The target was the virulence transcriptional regulatory protein PhoP from Salmonella typhi.

Target sequence: MMRVLVVEDNALLRHHLKVQLQDSGHQVDAAEDAREADYYLNEHLPDIAIVDLGLPDEDGLSLIRRWRSSDVSLPVLVLTAREGWQDKVEVLSSGADDYVTKPFHIEEVMARMQALMRRNSGLASQVINISPFQVDLSRRELSVNEEVIKLTAFEYTIMETLIRNNGKVVSKDSLMLQLYPDAELRESHTIDVLMGRLRKKIQAQYPHDVITTVRGQGYLFELR

Starting minibinder: SPEEFIRLLKEEIRKAKDPEMARTLRRLLRQYERALAAGDTAKAEELEEKIYQYFQANDEKDR

Predicted complex (target, then binder):
């Protein structure tokens, strides 16, 4: 699951992108202009932005250049109707990471989006450190005081999600979407079982409860 | 939601500067509405994608 910022002034295309990305299990903020894009960028901290160049208030390339000059480093995928080599050079020179030419199929957009997220994850950081906890993203390993805790793939995904959201409540529904991104419905009790297994494994290495159940809302990772 | 898609498409048809684009989108919209009325969800989805593809190819020229 990713938080995706879509910047597209056309309501029909904006709706299309939003619905398709949400159906794939992503959280989507859909901005119709550069002003809204700046708001979502700063207030919601998206993982990736999809930007159409033809915006009403500020050229999409200008928006990207301004973001890069302000040290905004999130992956940016451009949607463009332009197919000339000079236009492609200009897109990449603005600081965009990739582009898709119109007309596009949503599957192409999602594939390029996922590829960008894999590259930037490897470039940005391979370790999340919230002492005494460490998450090695490349090895998909959790450790406490430098001792690896053996987790199943689903247990690791839960713990990574909670640690990335240190101090914030993560809903059961959000965790379910992370584990089961397809449309198949699953009972929320599955998360409770996995959470219990995860807690037991952590307590074997760190005898304090770092995962709090927030009744009616979800789960919270916090130290102290 | 089919209703929101129809509403948004009708708005774009009204805004369209190219009369050929407007006529084509109206024709596809009528086919889409017929597929919904018939309960043919597969055809409705196919037409929705066709409308998006056509719109993307032609909307940027209208600007």
């Amino acid at each position: 699951m990713m938080r995706v910022l879509v910047v597209e002034d056309n309501a029909l295309l904006r709706h299309h992108l939003k619905v398709q990305l949400q159906d794939s299990g992503h959280q989507v903020d859909a901005a119709e202009d550069a002003r809204e894009a700046d708001y979502y960028l700063n207030e919601h901290l998206p993982d990736i932005a999809i930007v159409d160049l033809g915006l009403p208030d500020e050229d999409g390339l200008s928006l990207i250049r301004r973001w890069r000059s302000s040290d905004v480093s999130l992956p940016v995928l451009v949607l463009t109707a332009r197919e000339g080599w000079q236009d492609k050079v200009e897109v990449l020179s603005s600081g965009a990471d990739d582009y898709v030419t119109k007309p596009f199929h949503i599957e192409e957009v999602m594939a390029r989006m996922q590829a960008l997220m894999r590259r930037n994850s490897g470039l940005a950081s391979q370790v999340i450190n919230i002492s005494p906890f460490q998450v090695d993203l490349s090895r998909r390993e959790l450790s406490v005081n430098e001792e690896v805790i053996k987790l199943t793939a689903f247990e690791y995904t839960i713990m990574e999600t909670l640690i990335r959201n240190n101090g914030k409540v993560v809903s059961k529904d959000s965790l379910m979407l992370q584990l089961y991104p397809d449309a198949e419905l699953r009972e929320s009790h599955t998360i409770d079982v996995l959470m219990g297994r995860l807690r037991k494994k952590i307590q074997a290495q760190y005898p304090h409860d770092v995962i709090t159940t927030v009744r009616g809302q979800g789960y919270l990772f916090e130290l102290r | 939601s089919p209703e929101e898609f129809i509403r948004l498409l009708k708005e774009e048809i009204r805004k369209a500067k190219d009369p050929e684009m407007a006529r084509t989108l109206r024709r596809l919209l009528r086919q889409y509405e017929r597929a919904l009325a018939a309960g043919d969800t597969a055809k409705a989805e196919e037409l929705e994608e066709k409308i998006y593809q056509y719109f993307q190819a032609n909307d940027e020229k209208d600007r």

All structures and binding outcomes described here were predicted by computation, not measured.

## Candidate 1: Glu4Phe + Arg63Ile

In the starting binder, Glu4 on helix 1 lay against target His15, and Arg63 in the terminal loop formed a salt bridge with target Asp9. With both replaced, the design ranked far lower. No reliable binding pose emerged, so the cost could not be assigned to either hydrophobic replacement.

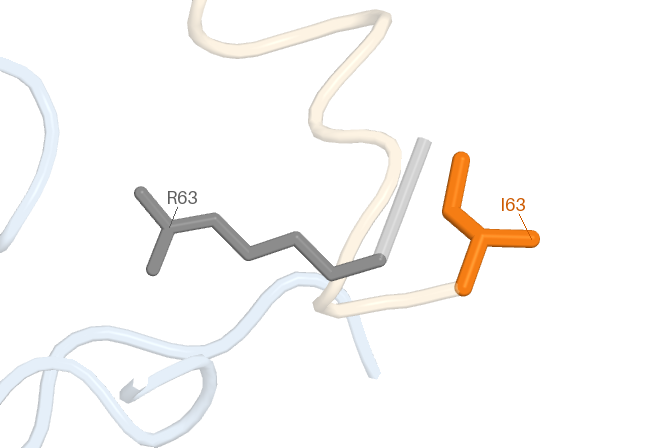
Arg63Ile, with the old binder laid onto the new pose, the old side chain gray and the new one orange; target residues, blue elsewhere, are too distant to be drawn. Dashes in these pictures mark polar contacts in a single prediction; the text goes by what most predictions agree on, which may be fewer bonds.

## Candidate 2: Gln56Glu + Arg63Gly

Gln56 on binder helix 3 touched target Leu13, Pro103 and Phe104 and hydrogen-bonded to the Phe104 backbone, while Arg63 paired with target Asp9. This candidate was predicted to bind worse than the start, and its placement was uncertain. A charge beside nonpolar residues or the loss of the arginine could have been responsible.

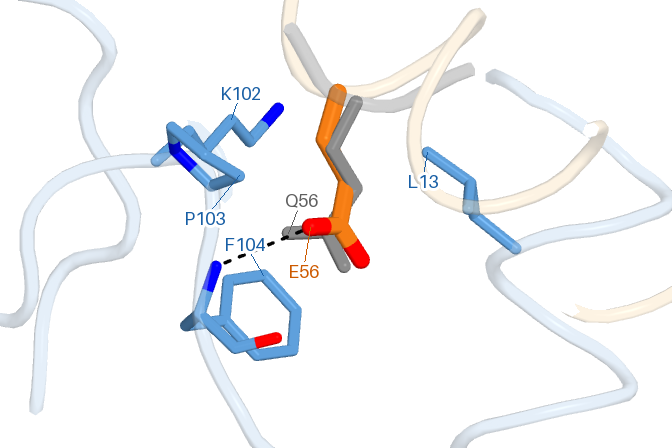
Gln56Glu beside target Leu13, Lys102, Pro103 and Phe104.

## Candidate 3: Gln53Met + Asn58Val

On helix 3, Gln53 hydrogen-bonded to the backbone of target Phe104 and touched His105, whereas Asn58 had no consistent partner. The pair ranked higher and became the current lead. Met53 gave up the hydrogen bond but lay across target Pro103, Phe104 and His105, while Val58 made no stable contact. Nonpolar packing on this loop probably helped, although the changes were not separated.

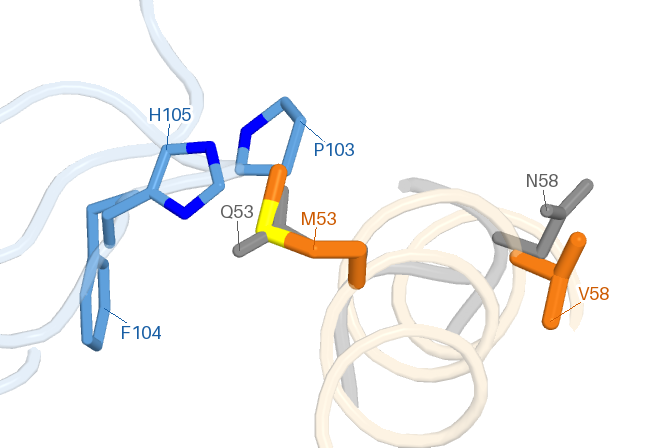
Gln53Met + Asn58Val with target Pro103, Phe104 and His105.

## Candidate 4: Lys43Ala + Met53Gln

Lys43 on helix 3 had no lasting contact with the target, and Met53 covered the target loop from Pro103 to His105. The result was a far poorer predicted binder than the current lead. Gln53 regained its backbone hydrogen bond but packed only against His105, and Ala43 found no partner. This suggested that the methionine's packing was worth more than the bond, though Lys43Ala may have contributed.

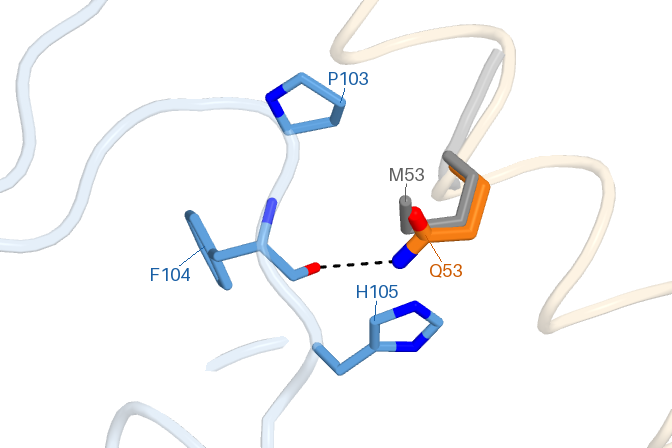
Met53Gln beside target Pro103, Phe104 and His105.

## Candidate 5: Gln56Met

Binder Gln56 still rested against target Leu13, Pro103 and Phe104, with a hydrogen bond to the Phe104 backbone. The methionine version was predicted to bind better and became the current lead. Met56 lost the bond, kept those neighbours and also reached target Lys102, while binder Phe55 lost contact with target Leu13. A flexible, nonpolar side chain apparently suited this largely hydrophobic site better than an amide.

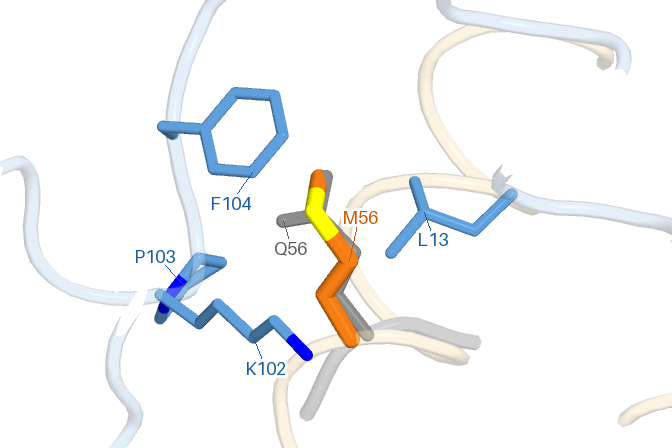
Gln56Met among target Leu13, Lys102, Pro103 and Phe104.

## Candidate 6: Leu8Val

Leu8 on helix 1 contacted Ala11, Leu12 and His15 on a target helix. Shortened to valine, the design ranked far lower. Val8 touched the same residues, but binder Glu12 lost its contacts with target Asn10 and Leu12 and bonded to the Ala11 backbone instead. Binder Asp59 also came near the like-charged target Glu8. The shorter, beta-branched valine, which is less favorable in helices, may have shifted how helix 1 sat.

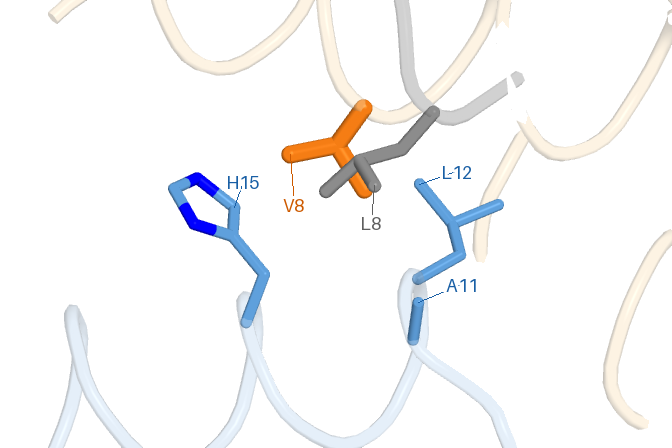
Leu8Val facing target Ala11, Leu12 and His15.

## Candidate 7: Met56Leu

Binder Met56 lay between target Leu13 and the loop from Lys102 to Phe104. Leucine made a far poorer predicted binder, with no dependable pose to inspect. Since both residues are hydrophobic, the site probably favored methionine's unbranched shape and reach.

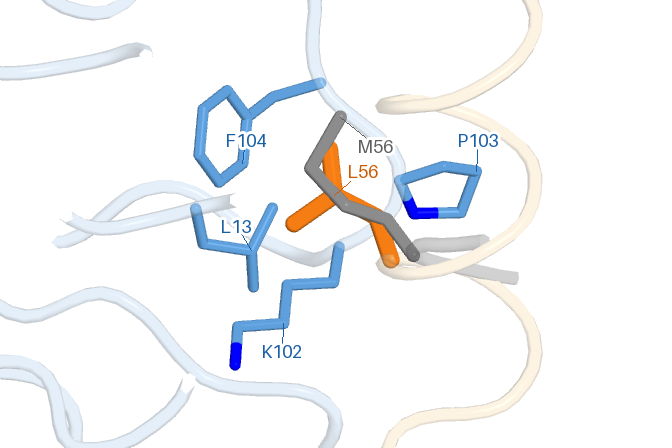
Met56Leu with target Leu13, Lys102, Pro103 and Phe104.

## Candidate 8: Glu11Ala + Met53Gln

Glu11 on helix 1 had no regular target partner, while Met53 spanned target Pro103 to His105. The candidate ranked lower than the current lead. Ala11 stayed unengaged, Gln53 made only its bond to the Phe104 backbone, and binder Glu49 lost a hydrogen bond to target His105. Binder Lys61 and Asp62 gained contacts that evidently did not compensate. This again pointed to the value of Met53, without isolating it.

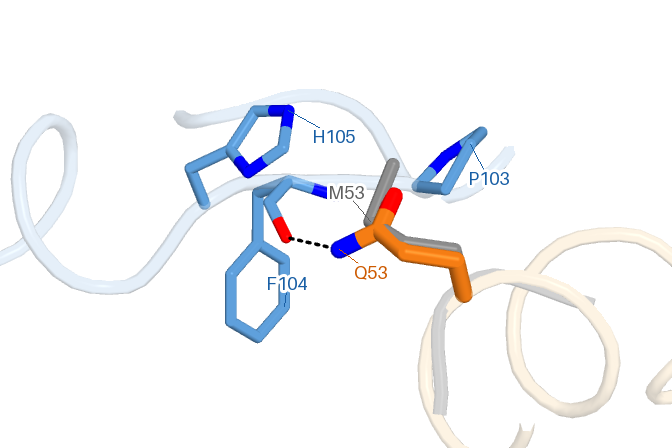
Met53Gln near target Pro103, Phe104 and His105.

## Candidate 9: Ala57Pro + Asp59His

Late in helix 3, Ala57 only grazed target Pro103, and Asp59 hardly reached target Asn10. Together the changes gave a better predicted binder, which became the current lead. Pro57 settled against Pro103, and His59 both touched and hydrogen-bonded to Asn10. Binder Tyr52 also gained a bond to the backbone of target Leu12. Proline usually strains a helix, but the closer fit may have outweighed that cost; neither change was tested alone.

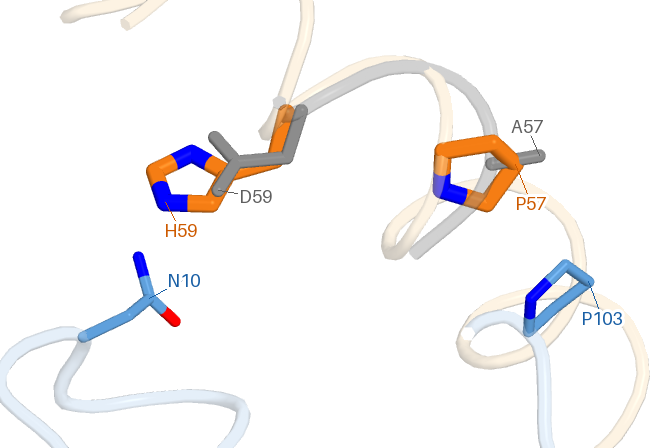
Ala57Pro + Asp59His with target Asn10 and Pro103.

## Candidate 10: Glu12Trp + Arg63Thr

Glu12 on helix 1 hydrogen-bonded to target Asn10 and touched Leu12. Binder Arg63 now formed salt bridges with target Glu8, Asp9 and Asp52 and bonded to the Gly54 backbone. With both replaced, the design was predicted to bind far worse. Trp12 merely brushed Asn10, Thr63 held no stable contact, and binder Met56 and Glu60 no longer packed against target Lys102. Lost polar interactions at either position could have contributed.

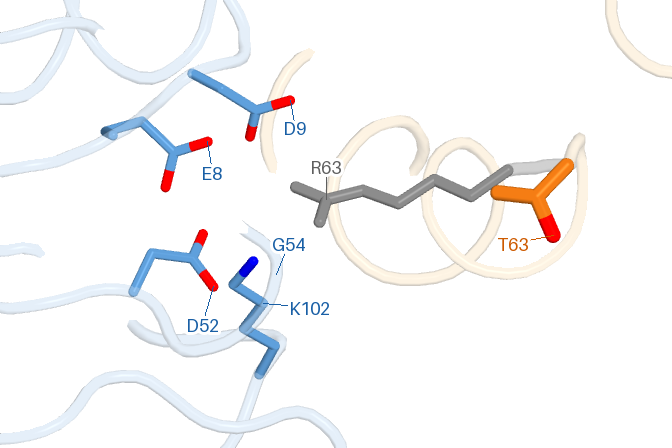
Arg63Thr with target Glu8, Asp9, Asp52, Gly54 and Lys102.

## Candidate 11: Phe55Trp

Phe55 on helix 3 sat against target Asn10 and Leu12. Tryptophan left the ranking essentially unchanged and was not kept. The larger ring also reached target Leu13, but binder His59, Glu60 and Arg63 gave up some contact, so gains and losses may have cancelled.

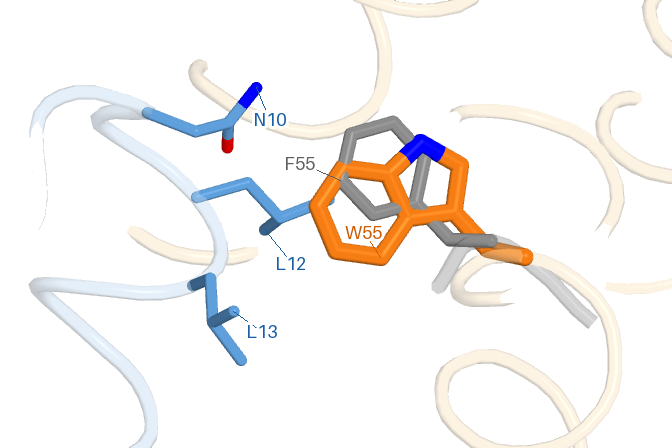
Phe55Trp beside target Asn10, Leu12 and Leu13.

## Candidate 12: Phe55Met + Pro57Ala

Binder Phe55 covered target Asn10 and Leu12, and Pro57 met target Pro103. This combination ranked far below the current lead. Met55 retained only Leu12, Ala57 lost Pro103, and binder Leu8 came away from target Ala11 and Leu12. Reduced packing was the likely cause, despite new contacts from binder His59 and Arg63, but each change's share remained unknown.

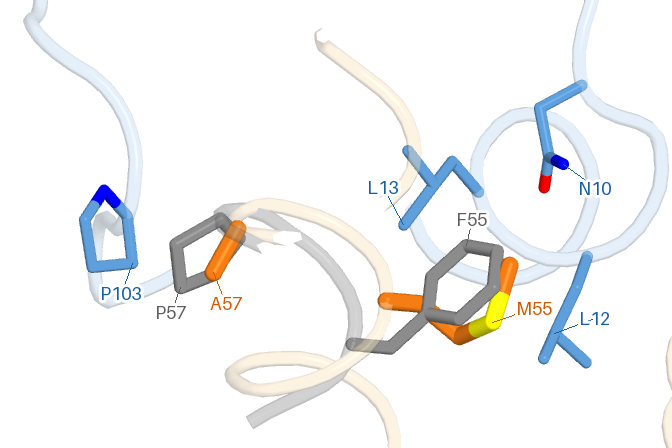
Phe55Met + Pro57Ala with target Asn10, Leu12, Leu13 and Pro103.

## Candidate 13: Glu4His + Arg63Lys

Binder Glu4 leaned on target His15, while Arg63 engaged the target's acidic cluster of Glu8, Asp9 and Asp52, close to the like-charged Lys102. Predicted binding was about the same, and the current lead stayed. His4 preserved the His15 contact, whereas Lys63 only skimmed target Asp9 and Gly54. The contacts did not explain why losing the salt bridges was tolerated.

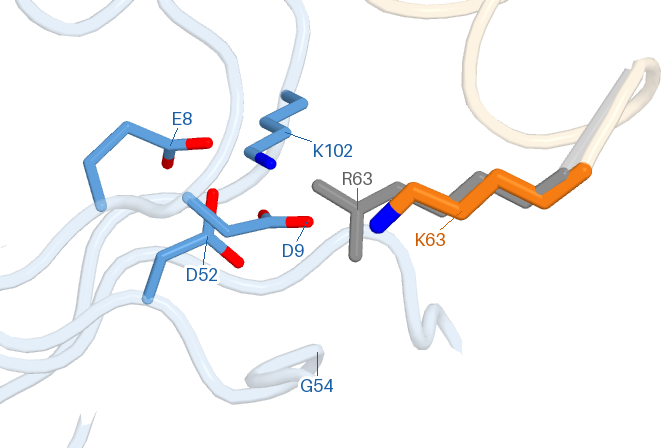
Arg63Lys with target Glu8, Asp9, Asp52, Gly54 and Lys102.

## Candidate 14: Arg63Lys

Here binder Arg63, with its salt bridges to the acidic cluster, was changed alone. The candidate ranked about level with the current lead and was not adopted. Lys63 again made only glancing contact with target Asp9 and Gly54, so the arginine's network appeared dispensable. A nearby positive charge may have sufficed, although uncharged replacements were only tried alongside other changes.

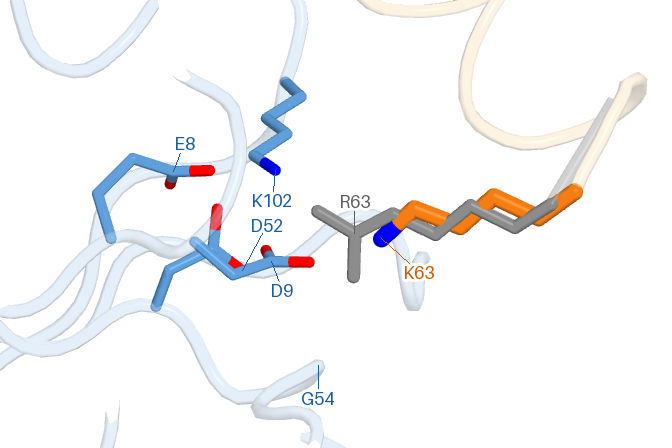
Arg63Lys alone, near target Glu8, Asp9, Asp52, Gly54 and Lys102.

## What the predictions favored

Candidate 9 was the best design overall. It carried Gln53Met + Gln56Met + Ala57Pro + Asn58Val + Asp59His, had a confidently modelled interface, and was predicted to bind far better than the start.

Final sequence: SPEEFIRLLKEEIRKAKDPEMARTLRRLLRQYERALAAGDTAKAEELEEKIYMYFMPVHEKDR

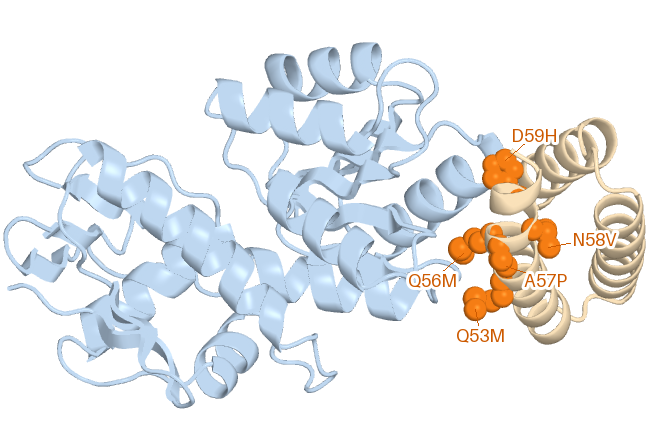
The final complex, with the target pale blue, the binder pale orange and side chains that differ from the start as orange spheres.

The predictions favored nonpolar packing from helix 3 against the target loop from Lys102 to His105. The clearest preference was for methionine at binder position 56, while support for Met53 and Pro57 came from paired changes. Around target Leu12, they favored leucine at binder position 8 and probably an aromatic ring at 55. Binder Glu12 and His59 supplied hydrogen bonds to target Asn10, and either arginine or lysine served at position 63 near the acidic cluster.

The predictions argued against valine at binder position 8 and leucine at 56. Less certainly, because other changes accompanied them, they disfavored glutamine at 53, methionine at 55, glutamate at 56, bulky hydrophobic rings at 4 or 12, and an uncharged residue at 63.